Designing a minibinder for an Agriterribacter response regulator

Our target is a response regulator from Agriterribacter, possibly just one domain of it: MTGKKIFILDDDRDILDSMRMVLEFKGYTIHTSASVENLKHISEKDPDLLLIDLWMSGVDGSDICRQLKNNTQTRHIPVVIISANANIKELSLNCKADGYLSKPFEIDELLSTVQRYTSNT

We start from this 90-residue minibinder: MKKRKYKNKKLYLFVVDEDGEEIEEEVEDIEEAKEFAKKYGLGDDSKGNLNLTKNGDLEYYFYKNEEYEKPGIRVSFKKFLKIIKLFLKQ

Backbone model:
């Protein structure tokens, strides 16, 4: 299902640019941000999926996930967290993320995860 | 230094040996990528890391020693060839 909107919050440019290219090749519309300040507008953008790196420079992505899930205007947006942390499964449960993606990941893991959370929206 | 307004995107393939030393080759198309793979023993199921540089160049890194592996999206060589097709069409 092409045309779905994905918002990626990650300040690691090397991974971000590669994910964007791969997902755009599959027909997704990609919006990216390295800053949490753009999250106040996330309900207006209403993406079909949010990808959040847990540990951006100086920012705790798990707190962001909790805020989105506690807000009636954004809790419906699926959230997948991305991390190299060995405890990512426990962290995803604690912040009520809908899924997680462990670094390093394969392209097929990225694509299947995105398809899973955008196919019904 | 040249300014590029035409899509002058390049493809680079790397083998990173057991000591972390890089062997780099620029390739122009799928056939040259296949020649590189044959030269260094990469099969269709070999896994490498995909990287898109700031300049828009596409890179593929095959690591013989995972201790030197840098972050990236892991992709089989077979899938990388498909990505080359899409990349060159842009």
């Amino acid at each position: 299902m092409t045309g779905k909107k994905i918002f990626i919050l990650d300040d690691d440019r090397d991974i971000l640019d590669s994910m964007r290219m791969v997902l755009e090749f599959k027909g997704y519309t990609i919006h990216t941000s390295a800053s949490v300040e753009n999250l106040k507008h996330i309900s207006e953008k209403d993406p079909d999926l949010l990808l959040i790196d847990l540990w951006m420079s100086g920012v705790d992505g798990s707190d962001i996930c909790r805020q989105l899930k506690n807000n009636t205007q954004t809790r419906h947006i699926p959230v997948v967290i991305i991390s190299a942390n060995a405890n990512i499964k426990e962290l995803s449960l604690n912040c009520k993320a809908d899924g997680y993606l462990s670094k390093p990941f394969e392209i097929d893991e990225l694509l299947s995860t995105v398809q899973r959370y955008t196919s019904n929206t | 230094m040249k300014k590029r307004k035409y899509k002058n995107k390049k493809l680079y393939l790397f083998v990173v040996d057991e000591d972390g030393e890089e062997i780099e080759e620029e390739v122009e198309d799928i056939e040259e990528a296949k020649e590189f793979a044959k030269k260094y023993g990469l099969g269709d199921d070999s896994k490498g890391n995909l990287n898109l540089t700031k300049n828009g160049d596409l890179e593929y890194y095959f690591y013989k020693n995972e201790e030197y592996e840098k972050p990236g999206i892991r992709v089989s060589f077979k899938k990388f060839l498909k990505i080359i097709k899409l990349f060159l069409k842009q």

Every structure and every effect on binding you will hear about is a computed prediction, not a measurement.

Versus the starting design, our first reference, R74W is predicted to bind far worse. The binder's R74 sits on strand 5, resting against target P104 and E106 while its backbone hydrogen-bonds to F105 and I107. With tryptophan, no reliable complex emerges. Perhaps a long, positive side chain suits the acidic E106 in a way a bulky ring cannot.

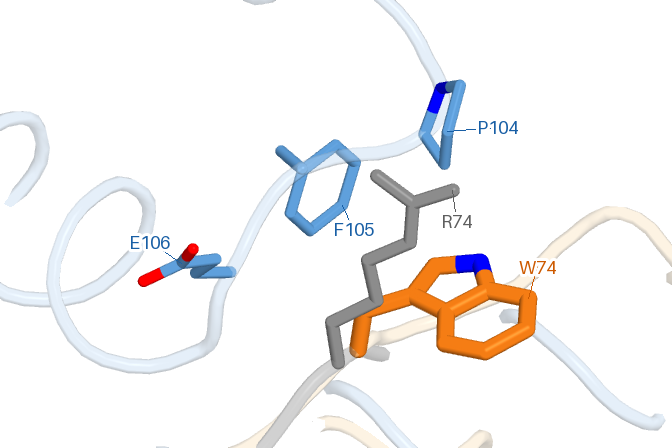
R74W beside target P104, F105 and E106, with the old side chain gray, the new one orange and target residues blue. Throughout, dashed lines are the polar contacts of just the one model drawn; some don't hold up in repeat predictions, and the text doesn't count them.

Now, when it comes to G72W, predicted binding gets better. This loop glycine only grazes target I15, P104 and F105. Tryptophan lies against D14, and binder E69 also comes to rest on target P104, so the added contact probably helps. This design becomes the reference.

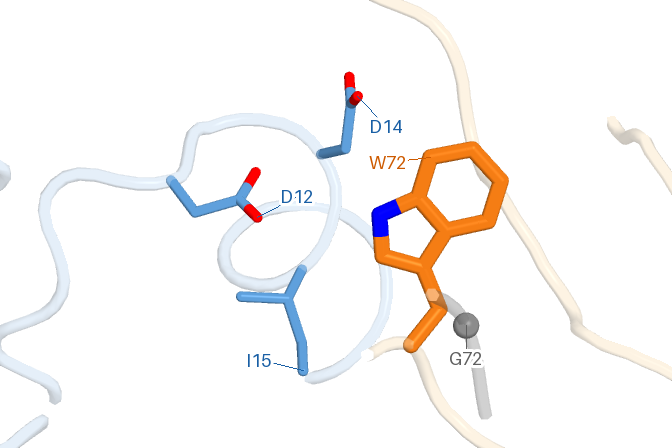
G72W with target D12, D14 and I15.

The outcome of I73W is a large predicted loss of binding. On strand 5, I73 nestles among target S18, M19, F105 and I107, and the variant finds no dependable binding position. Tryptophan is probably too big for this mostly hydrophobic hollow.

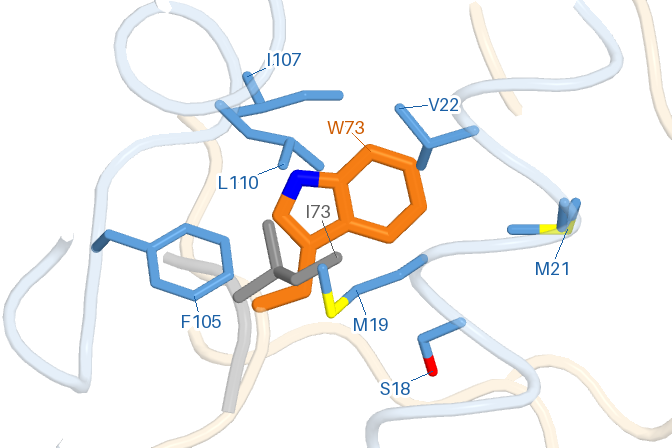
I73W laid onto the earlier design's pose, with target S18, M19, M21, V22, F105, I107 and L110.

Versus the reference, K79M is expected to bind far worse. K79, on helix 2, forms a salt bridge with target D108. Methionine has similar length but no charge, and the placement of the binder becomes uncertain, which suggests that the charge matters here.

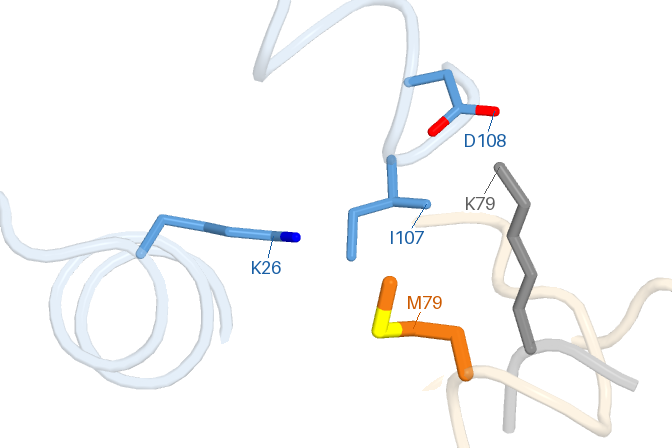
K79M with target K26, I107 and D108.

With N51F, modelled binding gets worse. The asparagine on strand 3 just brushes target D14 and S18, whereas phenylalanine sits against D14. So a new contact need not help, perhaps because this ring covers a carboxylate without offering it a hydrogen bond.

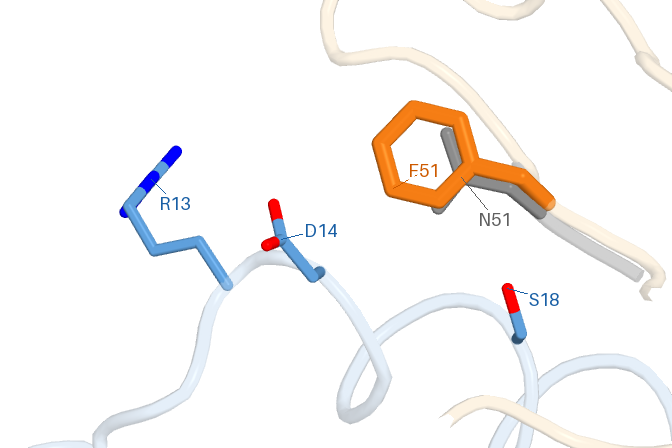
N51F with target R13, D14 and S18.

The outcome of L52V is no real change in predicted binding. L52, on strand 3, leans on target D17 and M21, and its backbone hydrogen-bonds to S18. Valine keeps all that and also rests on S18, while binder I73 reaches target I15 and binder K79 reaches I107. A smaller aliphatic side chain seems tolerated, but we keep leucine.

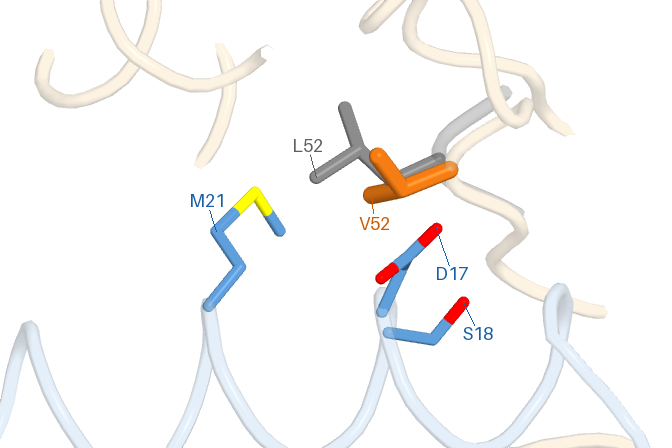
L52V with target D17, S18 and M21.

Versus the reference, W72V is predicted to bind far worse. We give up the ring that lies against target D14, and no convincing complex forms. Since glycine allowed a complex here, the missing ring is unlikely to be the whole story. Valine branches close to the backbone, which may strain this loop.

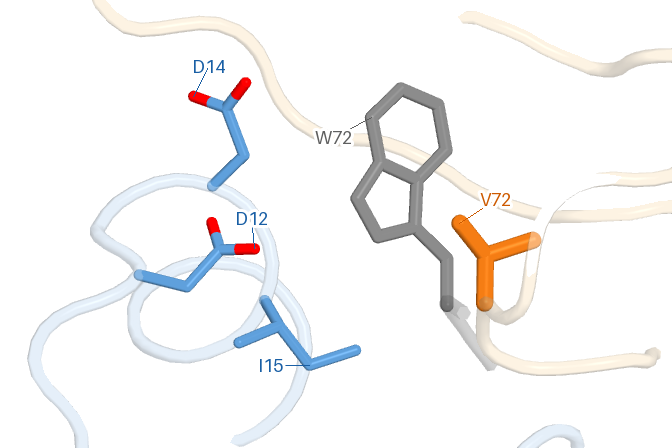
W72V with target D12, D14 and I15.

Now, when it comes to K47R, computed binding gets better. The lysine on strand 3 both rests against target E106 and forms a salt bridge with it. Arginine keeps only the bridge, and binder E69 leaves target P104. The contacts don't explain the gain, though arginine's broad charged group may pair better with the carboxylate. Our reference is now K47R/G72W.

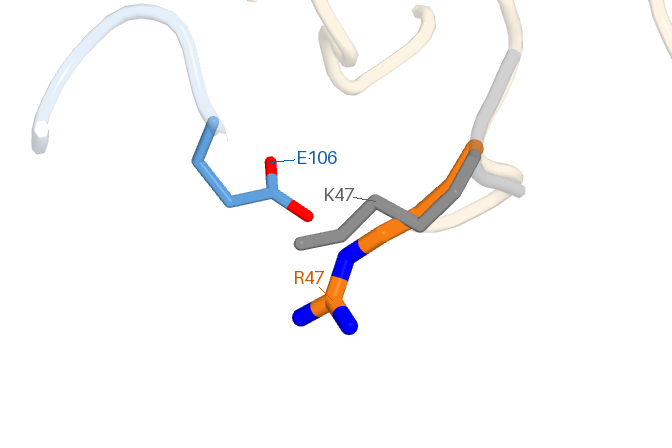
K47R with target E106.

The outcome of W72I is a large loss of predicted binding. Where tryptophan meets target D14, isoleucine only skims P104 and F105, and binder Y6 loses its hold on target M21 and F25. Isoleucine branches just as valine does, strengthening the suspicion that this shape unsettles the loop.

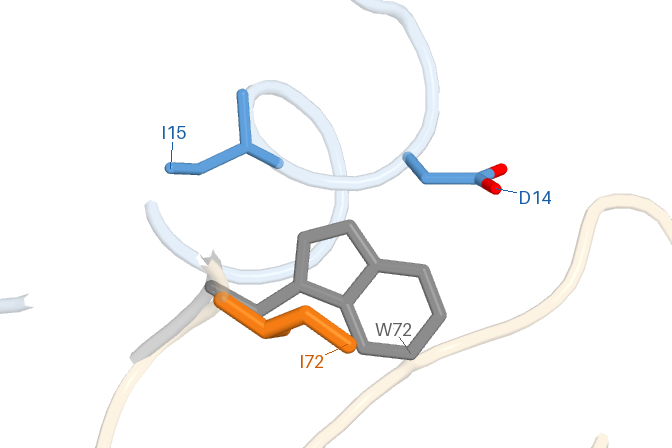
W72I with target D14 and I15.

Versus the reference, R74E is expected to bind far worse. Arginine's contacts with target P104 and E106 and its backbone pairing with F105 and I107 give way to an uncertain complex. Glutamate probably repels E106. Both replacements could in principle make those backbone bonds, so the side chain itself appears to matter.

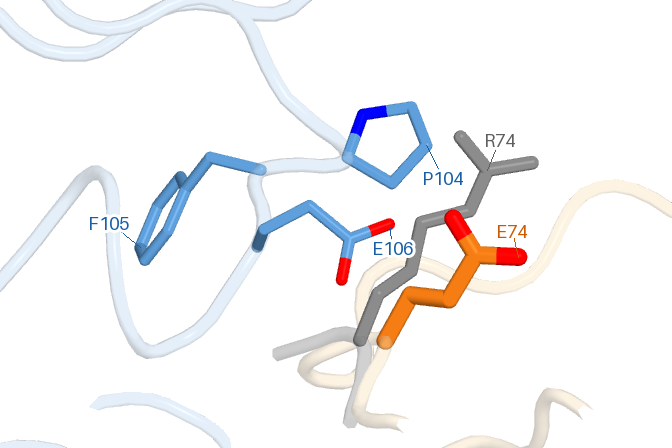
R74E laid onto the earlier design's pose, with target P104, F105 and E106.

With V75I, predicted binding gets better. Both side chains rest on target I107 from strand 5, and the slightly larger isoleucine may fill the space more snugly. Elsewhere, binder K54 gains a salt bridge to target D17, binder R74 settles against F105, and binder I83 meets F25. We carry K47R/G72W/V75I forward as the reference.

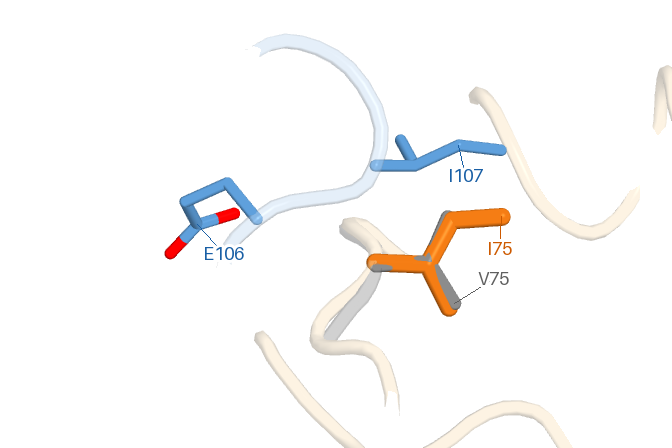
V75I with target E106 and I107.

The outcome of P71Y is a large predicted loss of binding. This loop proline makes only glancing contact with target I15, K103 and P104, yet with tyrosine we get no trustworthy complex. Proline may hold the loop in shape, or tyrosine may simply not fit.

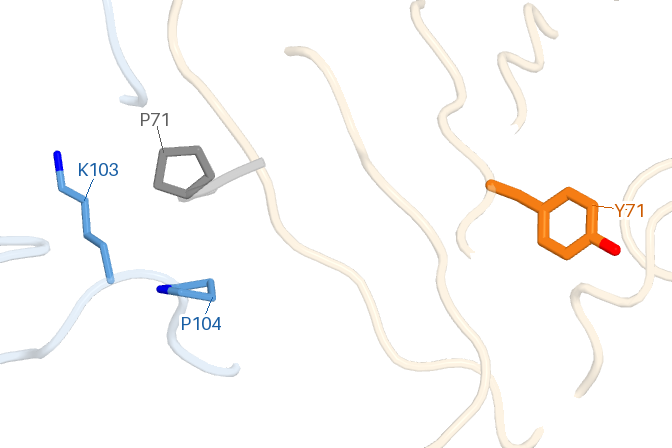
P71Y laid onto the earlier design's pose, with target K103 and P104.

Versus the reference, R47E is modelled as binding far worse. We replace the positive partner of target E106 with another acid, and the binder no longer has a well-defined position. Lysine and arginine both form the salt bridge, so charge repulsion is the likely cause.

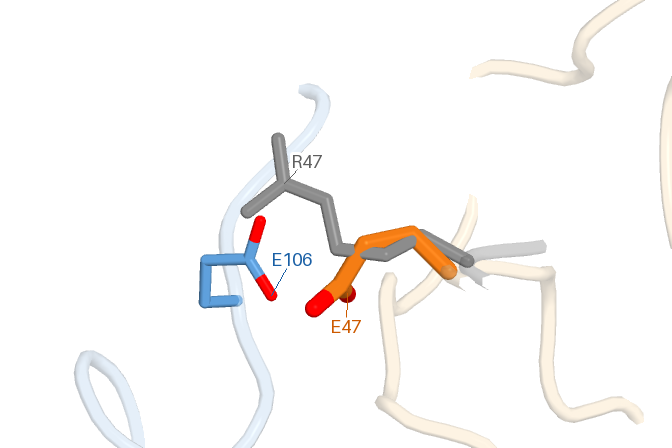
R47E with target E106.

Now, when it comes to E67K, predicted binding stays about where it was. Neither side chain makes lasting contact with the target from this loop, which is presumably why reversing the charge matters so little. We keep glutamate.

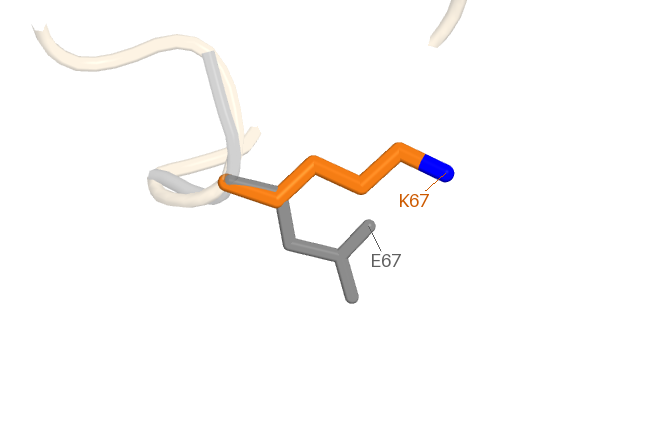
E67K, with no target residue close enough to be drawn.

The outcome of L52F is a large loss of computed binding. Phenylalanine keeps the backbone hydrogen bond to target S18 and lies against S18, M21 and F25, but leaves D17. Although binder I83 gains target I107, binder K54 loses its bridge to D17 and binder L58 comes off M21. Leucine and valine both fit here, so the ring probably pushes its neighbours out of place.

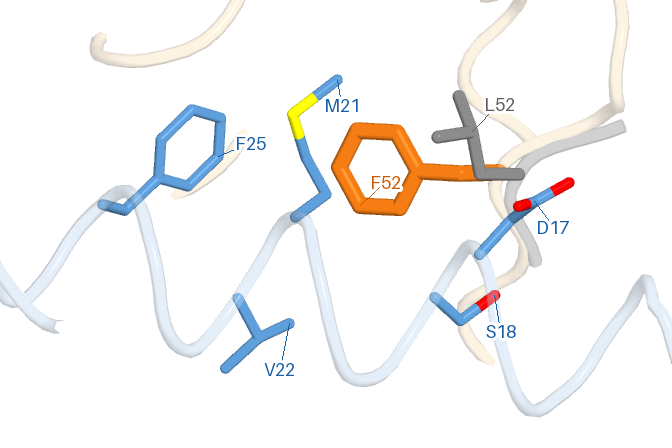
L52F with target D17, S18, M21, V22 and F25.

Versus the reference, W72G is predicted to bind worse. By now, tryptophan only lightly touches target D14, I15, P104 and F105. Glycine retains just a faint touch on I15, and the bridge from binder K54 to target D17 disappears. The loss is milder than those seen earlier with valine or isoleucine, suggesting that the loop tolerates glycine but benefits from the ring. Tryptophan stays.

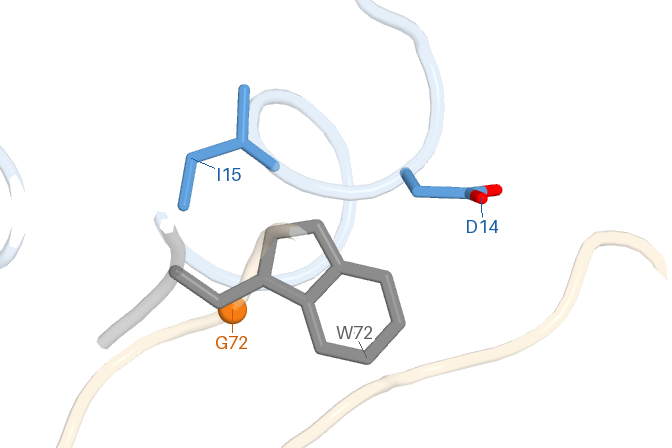
W72G with target D14 and I15.

Our best design, then, is K47R/G72W/V75I, which has a confidently modelled interface and is predicted to bind far better than the start: MKKRKYKNKKLYLFVVDEDGEEIEEEVEDIEEAKEFAKKYGLGDDSRGNLNLTKNGDLEYYFYKNEEYEKPWIRISFKKFLKIIKLFLKQ

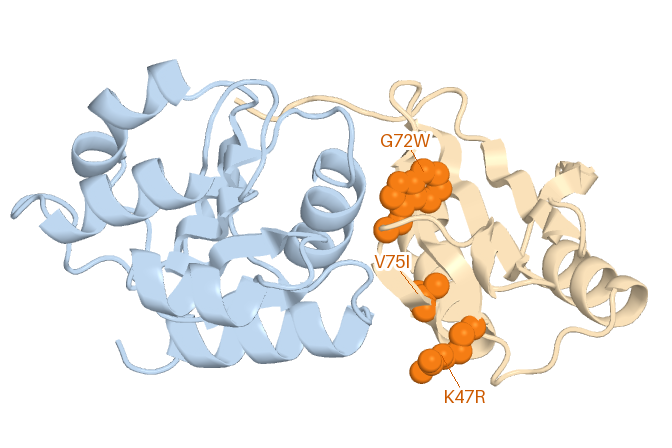
The whole final complex, with the target pale blue, the binder pale orange and side chains that differ from the start as orange spheres.

So what does this target want from a binder? The predictions favor a strand whose backbone pairs with target F105 and I107, carrying isoleucine at binder position 73, arginine at 74 and isoleucine at 75. They favor positive side chains facing the target's acids: arginine at 47 for E106, and lysine at 79 for D108. Binder K54 also bridges to target D12 and D17, though we never edit it.

Along the target's helix, the models place binder L50, L52 and L58 against M21, and binder I83 and L86 against F25. Of these, only position 52 is tested, and it favors a modest aliphatic side chain, leucine or valine. In the loop before strand 5, the preference is for proline at 71 and tryptophan at 72.

Finally, the predictions advise against acids facing target E106, removing the charge at binder position 79, valine or isoleucine at 72, and aromatic rings at 51, 52, 71, 73 or 74.